Substitutions in a nanobody designed against a Paucilactobacillus suebicus transcription regulator

The target was a transcription regulator from Paucilactobacillus suebicus, possibly a single domain of it.

Target sequence: MNKYSKEITMADQYVNDIFDELSMFISQDGIQDDEKIWAANHVDDPQLKEIIAHLSTTDIKVMVQLAWDDSYHAKQLPSLTGVSQATVSRVLTKLEKYDVAYKYRDTKNNKEVLVRLTDKGRELAVVHTKLDQALLKQAQEVMQKYSRDDLAKFVSMLHDIRQIRAK

Starting nanobody (VHH), numbered sequentially: QVQLQESGGGSVQAGGSLRLSCVASGSIFSRMIFDWYRQAPGKQRELVAGISRKGDTNYGDFVKGRFTISRDNAKNTVYLQMDSLKPEDTAVYYCAAFYRDDSGGLYLYWGHGTQVTVSS

Predicted complex (target, then binder):
């Protein structure tokens, strides 16, 4: 809100309101705690509970990406996750340290590094997918009052907002 | 519902061989990734071997060429050929399967385990 002007238009007010809501959403301290509590309640293994506590949002993003196919060449992960190669490399090392993922080489045809989830990584990915599905169900219930046209416009607005930094 | 049933375990002298089998129920076998794990009393579960849907294989470091994982999609069966067995290979061996459905659901299945005992 511009505190130096009383001539803010109605459109300017709505734009400010949108960004205020986005700011509050981004700054919510309780979201990560709620996700960790939920995840911890869905595993019995104390070792898995400890791993959950140490994984960042970026670590989880890479881990969940690894669950979509049998294996990945390590080189594929930056484009698939939107995370730099340097960050992917650091995350994979961390996931390997916690026995969430492992690297190997296919002896048949290639010296390139492949990556797969371990059993612990797969258990964590199962739990995280259940959380995502539960949150999606809540979002669908909250959004039932909006038309499909409203939702399509909202997606378009979010896309446009995201592009502001891409210029 | 997928169920996994291991078989082929038993007792064998050091240097001997065993072939473990894991039969999976249902029609989704060819779309699953399979692993063999083992757990000895008082130890953590450890990866023995894994096989992808395409047949790509990987092994735990301790295997050192002694074991071979394979799959037969026509028989819904995964095999673990274990050669040159050592007393330290004594454990319960578990078959595990991992599956992602078309909707993005993830599923992890475990067998009940089969005992392998290697006497010196």
């Amino acid at each position: 809100m511009n505190k130096y002007s009383k001539e803010i238009t109605m459109a300017d007010q709505y734009v400010n309101d949108i960004f205020d809501e986005l700011s509050m959403f981004i700054s919510q301290d309780g979201i990560q705690d709620d996700e960790k509590i939920w995840a911890a309640n869905h595993v019995d293994d104390p070792q898995l509970k400890e791993i959950i506590a140490h994984l960042s949002t970026t670590d989880i993003k890479v881990m969940v990406q690894l669950a979509w196919d049998d294996s990945y060449h390590a080189k594929q992960l930056p484009s698939l996750t939107g995370v730099s190669q340097a960050t992917v490399s650091r995350v994979l090392t961390k996931l390997e340290k916690y026995d969430v993922a492992y690297k190997y080489r296919d002896t048949k045809n290639n010296k390139e590094v492949l990556v797969r989830l371990t059993d612990k990584g797969r258990e964590l990915a199962v739990v995280h997918t259940k959380l995502d599905q539960a949150l999606l169900k809540q979002a669908q219930e909250v959004m039932q009052k909006y038309s499909r046209d409203d939702l399509a416009k909202f997606v378009s607005m979010l896309h446009d907002i995201r592009q502001i930094r891409a210029k | 519902q997928v169920q996994l049933q291991e078989s082929g375990g038993g007792s064998v002298q050091a240097g001997g061989s065993l072939r473990l089998s894991c039969v999976a129920s249902g029609s989704i076998f060819s779309r699953m990734i399979f692993d063999w794990y083992r757990q000895a009393p008082g130890k953590q579960r450890e990866l023995v071997a894994g096989i992808s849907r395409k047949g790509d294989t990987n092994y735990g470091d301790f295997v050192k060429g002694r074991f071979t994982i394979s799959r037969d999609n026509a028989k819904n069966t995964v095999y673990l050929q274990m050669d040159s067995l050592k007393p330290e290979d004594t454990a319960v061996y578990y078959c595990a399967a991992f599956y992602r459905d078309d909707s993005g659901g993830l599923y992890l299945y475990w067998g009940h385990g089969t005992q392998v005992t290697v006497s010196s």

All structures were predicted, and each effect came from comparing computed interfaces rather than from measurement.

(1) The nanobody substitution p.Gly55Tyr, in CDR2, scored about level with the starting design, which remained the running best. Neither glycine nor tyrosine made a persistent contact with the target, so the added ring apparently had nothing to engage.

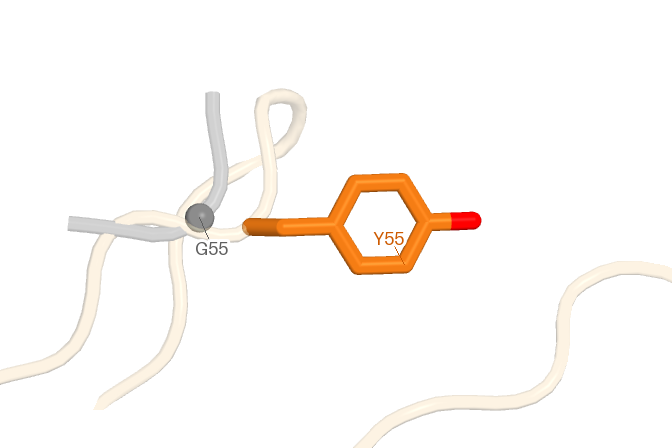
The p.Gly55Tyr site, with old side chains gray, new ones orange and target residues blue in the close-ups, although none of the target is near enough to appear here. The close-ups each come from a single predicted structure, whose polar contacts are dashed; the discussion ignores those that don't recur across predictions.

(2) With p.Asn58Thr in CDR2, predicted binding was essentially unchanged, and the variant was not kept. Asn58 had hydrogen-bonded to target Tyr102 and Arg116 and rested against Tyr102 and Tyr104. Threonine only lay against Tyr104 and Arg116, suggesting that those hydrogen bonds were dispensable.

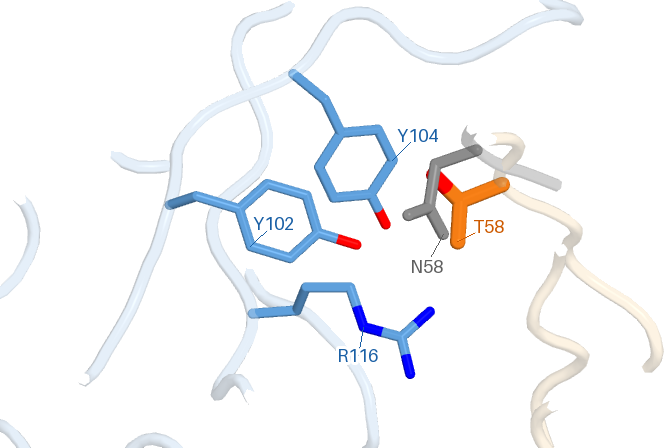
The p.Asn58Thr site with target Tyr102, Tyr104 and Arg116.

(3) The CDR2 pair p.Ser52Thr/p.Arg53Tyr gave a predicted loss and was set aside. Thr52 kept serine's contact with target Asp70 and added a hydrogen bond. However, Arg53 had formed salt bridges with target Asp69 and Asp70, plus a backbone hydrogen bond to Asp70, whereas Tyr53 merely grazed these aspartates. Lost charge pairing was the likelier cause, although neither substitution was tested alone.

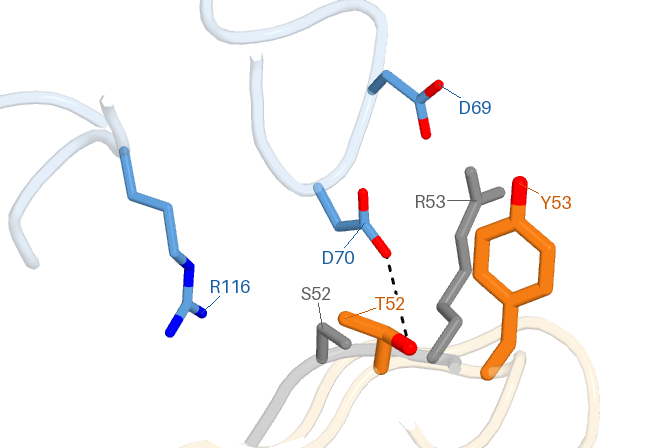
The p.Ser52Thr/p.Arg53Tyr sites with target Asp69, Asp70 and Arg116.

(4) The CDR1 variant p.Ile33His scored far below the running best. Ile33 had leaned against target Asp70, but with histidine the nanobody could not be placed reliably. A polar ring may fit this site less well than a branched aliphatic side chain.

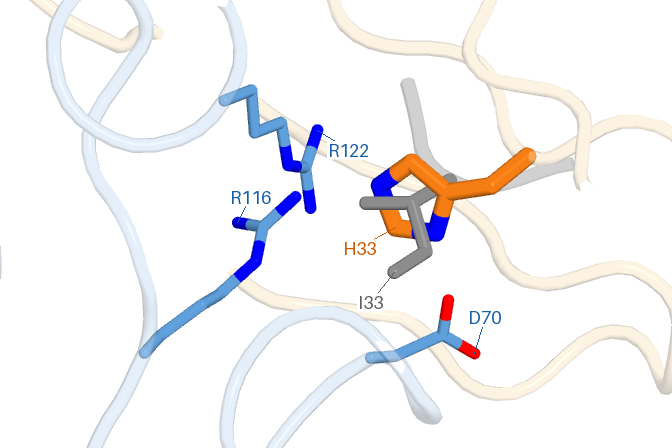
The p.Ile33His site with target Asp70, Arg116 and Arg122.

(5) In CDR3, p.Phe98Tyr was predicted to diminish binding sharply. Phe98 had contacted target Ala67 and Arg122, and the variant had no dependable binding geometry. Tyrosine adds only a hydroxyl, so the site probably lacked either room or a polar partner for that group.

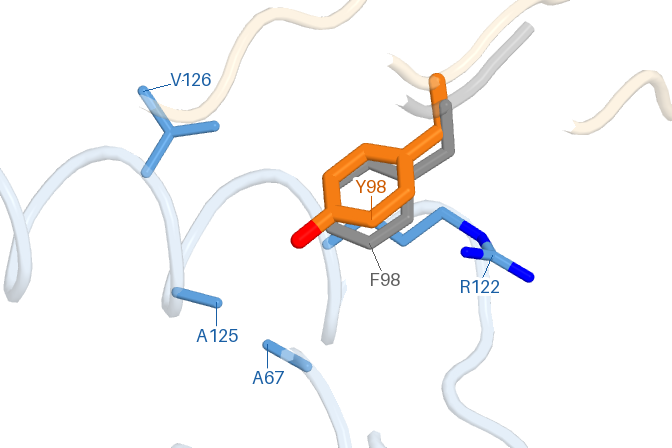
The p.Phe98Tyr site with target Ala67, Arg122, Ala125 and Val126.

(6) With p.Leu108Tyr in CDR3, the modelled interface improved, and this variant became the running best. Leucine had rested on target Arg122 and Glu123; tyrosine preserved those contacts and also reached Asp119. Its broader ring and polar tip plausibly suited this charged helical surface better.

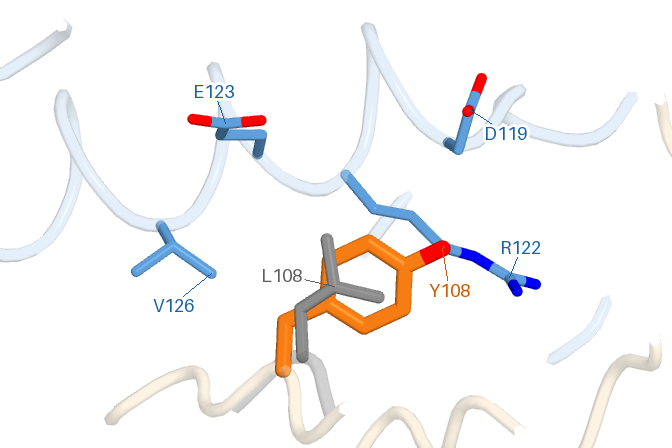
The p.Leu108Tyr site with target Asp119, Arg122, Glu123 and Val126.

(7) Combining CDR2 and CDR3 substitutions in p.Asn58Lys/p.Tyr107Trp brought no clear predicted change, and neither was retained. Lys58 exchanged asparagine's hydrogen bonds to target Tyr102 and Arg116 for packing against Tyr102 and Tyr104. Binder residue 107 only skimmed target Val126 with either ring.

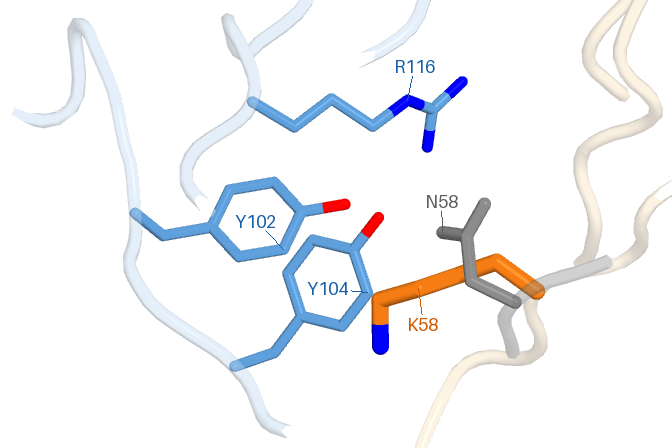
The p.Asn58Lys site with target Tyr102, Tyr104 and Arg116.

(8) The CDR3 variant p.Arg100Asn/p.Leu106Met scored on a par with the running best and was not adopted. Like arginine, Asn100 lay against target Trp68 and hydrogen-bonded to its backbone, and it also bonded to the backbone of Ala67. Met106 kept leucine's contacts with target Ala67, Ala125, Val126 and Thr129 while adding Trp68. The extra contacts brought no net advantage.

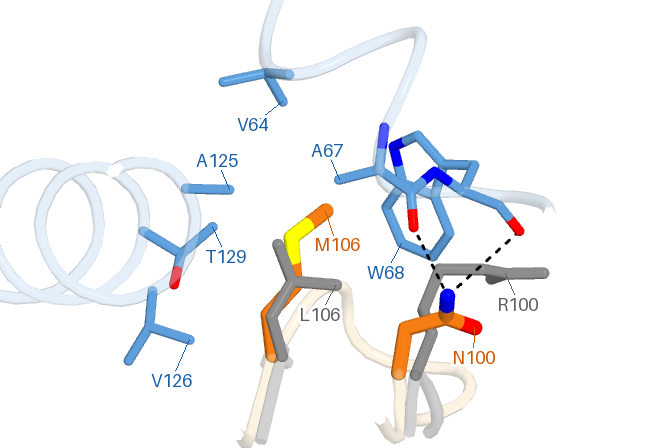
The p.Arg100Asn/p.Leu106Met sites with target Ala67, Trp68, Ala125, Val126 and Thr129.

(9) For p.Ser52Asp/p.Arg53Glu in CDR2, the predicted loss was large. In the running best, Ser52 hydrogen-bonded to target Asp70, and Arg53 paired with Asp69 and Asp70. No trustworthy complex emerged for the variant, probably because its new carboxylates were repelled by this acidic loop.

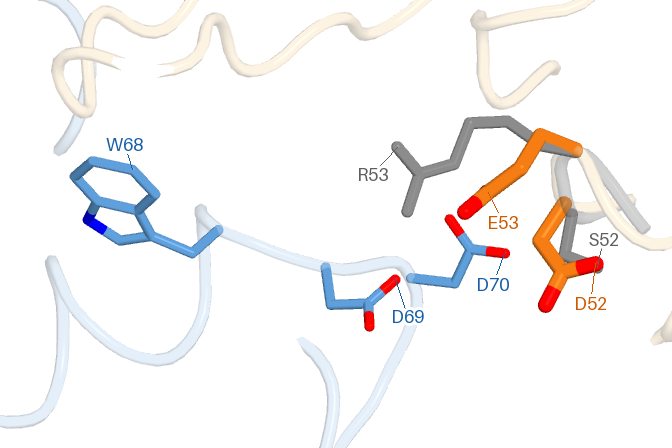
The p.Ser52Asp/p.Arg53Glu variant overlaid on the earlier design's pose, with target Trp68, Asp69 and Asp70.

(10) The CDR3 pair p.Leu106Val/p.Tyr108Asp was expected to reduce affinity greatly. Leu106 had touched target Ala67, Ala125, Val126 and Thr129, while Tyr108 covered Asp119, Arg122 and Glu123. The variant's placement was uncertain. Valine may have been too short, and aspartate may have been repelled by the target's acidic residues, but these effects could not be separated.

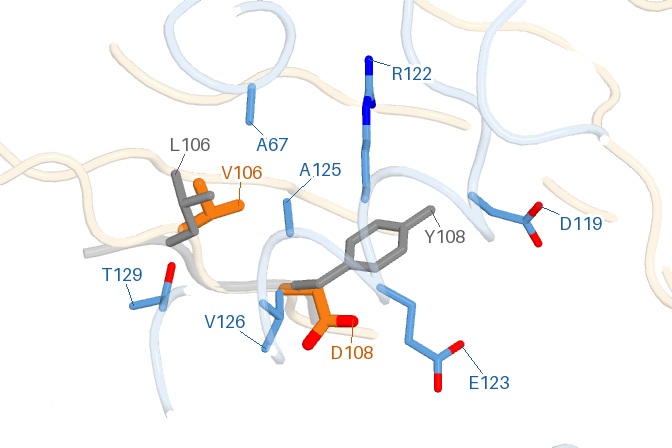
The p.Leu106Val/p.Tyr108Asp sites with target Asp119, Arg122, Glu123, Ala125, Val126 and Thr129.

(11) On its own, p.Ser52Asp left the modelled interface about as favorable as before, and serine was kept. Asp52 still touched target Asp70, although the hydrogen bond gave way to a close approach of like charges. This tolerance implicated p.Arg53Glu, alone or together with Asp52, in the loss seen in variant 9.

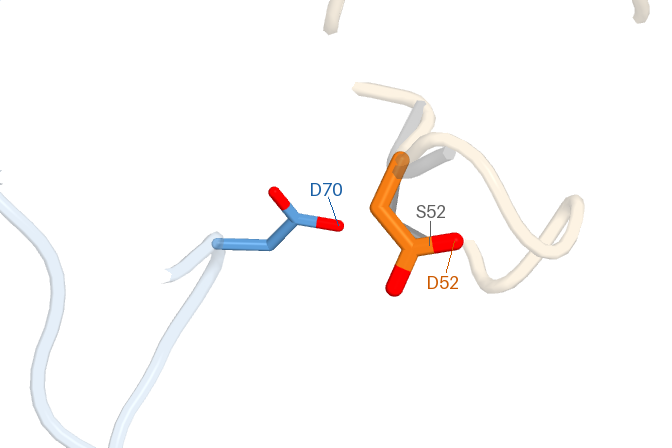
The p.Ser52Asp site with target Asp70.

(12) With p.Asp35Ser in CDR1, the modelled interface deteriorated severely. A salt bridge to target Arg122 was replaced by hydrogen bonds to Arg116 and Arg122, and binder Leu106 lost contact with target Ala67. A neutral hydroxyl seemed a poor replacement for a negative charge beside these arginines.

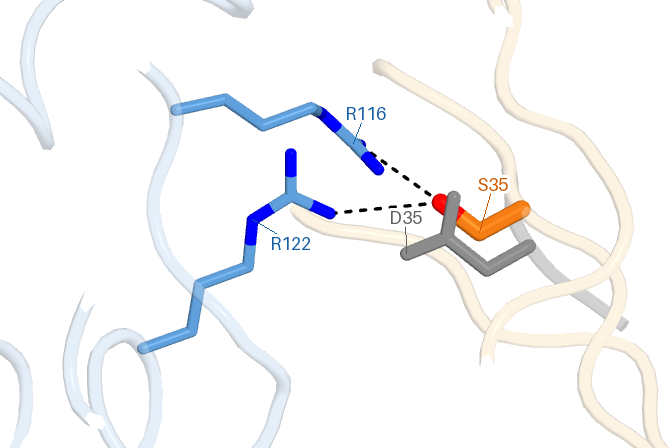
The p.Asp35Ser site with target Arg116 and Arg122.

(13) The CDR3 substitution p.Phe98Leu produced a predicted gain and joined Tyr108 in the running best. Leu98 stayed against target Arg122 but gave up the contact with target Ala67, as did binder Leu106. The contacts alone did not explain the gain. Together with variant 5, it suggested that a smaller nonpolar side chain fitted more easily.

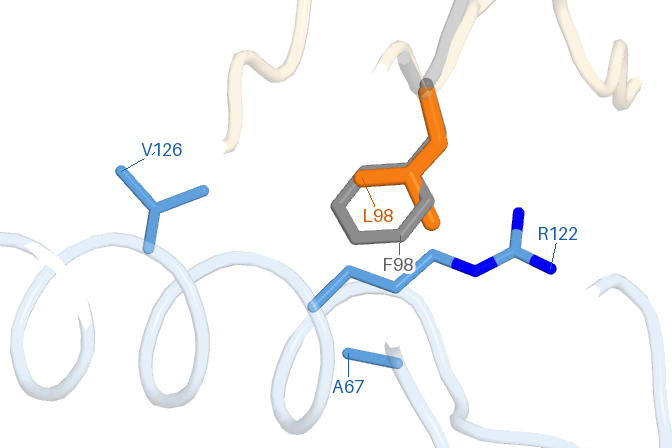
The p.Phe98Leu site with target Ala67, Arg122 and Val126.

(14) In CDR1, p.Asp35Tyr scored far below the running best, in which Asp35 formed salt bridges with both target Arg116 and Arg122. The variant could not be positioned with confidence. Tyrosine removed the charge and added bulk, either of which could have been responsible.

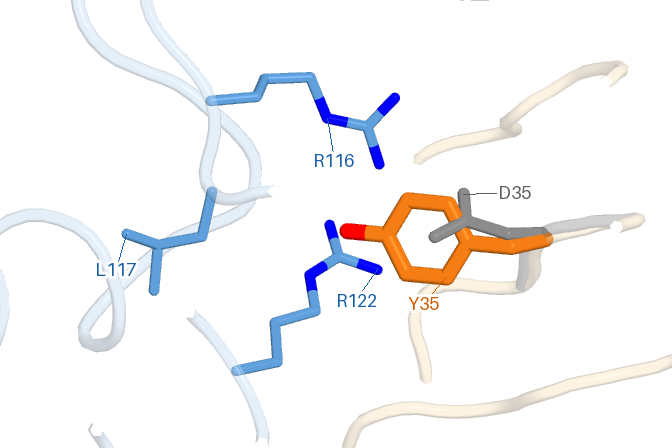
The p.Asp35Tyr variant overlaid on the earlier design's pose, with target Arg116, Leu117 and Arg122.

(15) The pair p.Ile28Thr/p.Asn58Ile, in CDR1 and CDR2, was predicted to boost binding, and both substitutions entered the running best. Binder residue 28 had no lasting target contact in either form. Ile58 gave up asparagine's hydrogen bonds to target Tyr102 and Arg116, but extended the packing from Tyr104 and Arg116 to Tyr102. Nonpolar coverage of these strand residues was a plausible explanation, although a contribution from Thr28 could not be excluded.

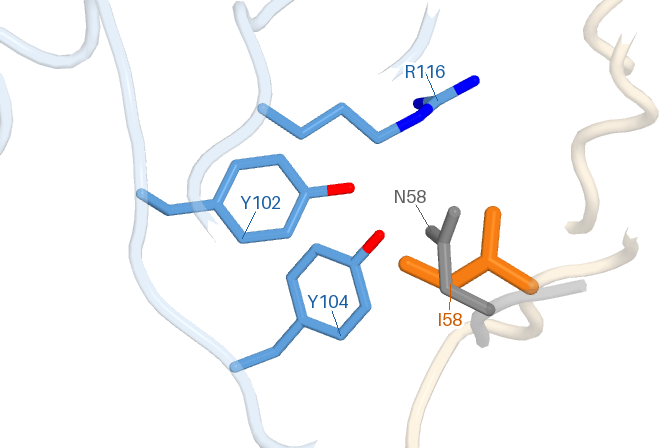
The p.Asn58Ile site with target Tyr102, Tyr104 and Arg116.

(16) Introducing p.Leu106Trp into CDR3 caused a large predicted loss. Leucine had nestled against target Ala125, Val126 and Thr129, whereas tryptophan yielded no reliable arrangement of the complex. The rigid indole was probably too bulky for a site that had accepted flexible methionine in variant 8.

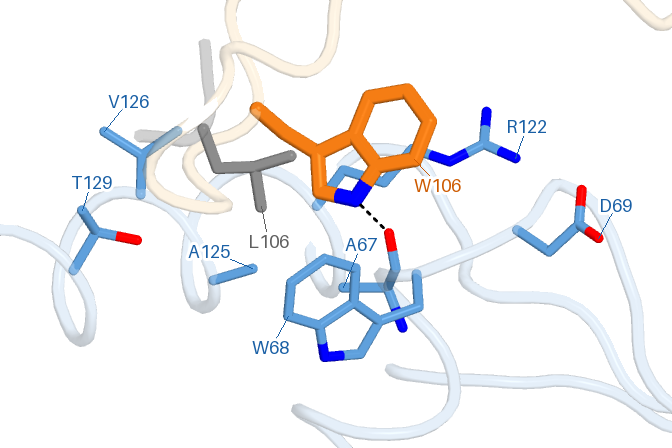
The p.Leu106Trp site with target Ala67, Trp68, Ala125, Val126 and Thr129.

(17) The CDR1 substitution p.Asp35Glu was expected to reduce affinity and was not kept. Glutamate preserved the salt bridges to target Arg116 and Arg122 and also pressed against Arg122. Elsewhere, binder Tyr37 lost its hydrogen bond to the backbone of target Asp119, while binder Arg100 gained one to the backbone of target Trp68. The longer side chain may have shifted the interface, with the retained charge keeping the loss smaller than for serine or tyrosine.

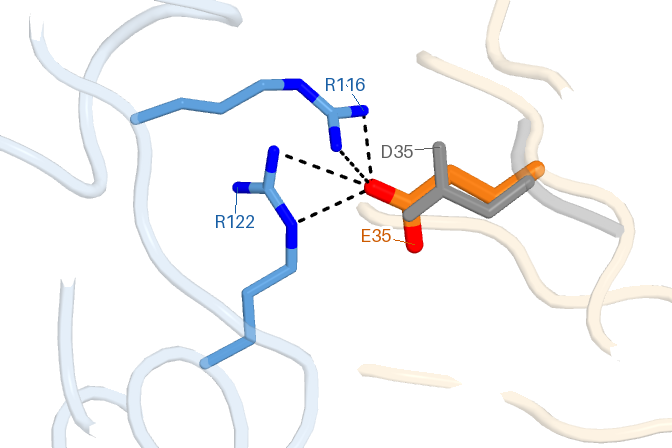
The p.Asp35Glu site with target Arg116 and Arg122.

The best design overall was variant 15, which carried p.Ile28Thr/p.Asn58Ile/p.Phe98Leu/p.Leu108Tyr. It scored far above the starting design, and its interface was predicted with confidence.

Final sequence: QVQLQESGGGSVQAGGSLRLSCVASGSTFSRMIFDWYRQAPGKQRELVAGISRKGDTIYGDFVKGRFTISRDNAKNTVYLQMDSLKPEDTAVYYCAALYRDDSGGLYYYWGHGTQVTVSS

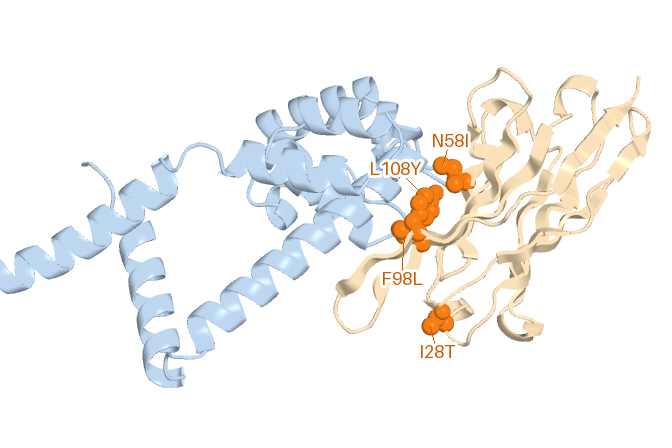
The final complex, with the target pale blue, the nanobody pale orange and side chains that differ from the start as orange spheres.

Against this target, the predictions favored complementary charges: a short acidic side chain at binder position 35 facing target Arg116 and Arg122, and arginine at position 53 facing the Asp69–Asp70 loop, with Ile33 against the same loop. Framework residues Tyr37, Arg45 and Trp110 of the binder engaged target Asp119 but were never varied.

They also favored packing groups of suitable size: leucine at binder position 98 against target Arg122, leucine at 106 against Ala125, Val126 and Thr129, tyrosine at 108 across Asp119, Arg122 and Glu123, and probably isoleucine at 58 over Tyr102, Tyr104 and Arg116. Binder positions 52, 55, 100 and 107 accepted some change without benefit. The predictions argued against neutralizing or lengthening Asp35, and against histidine at 33, tyrosine at 98 or tryptophan at 106. On the evidence of paired substitutions only, they also disfavored replacing Arg53 with tyrosine or glutamate, and combining Val106 with Asp108.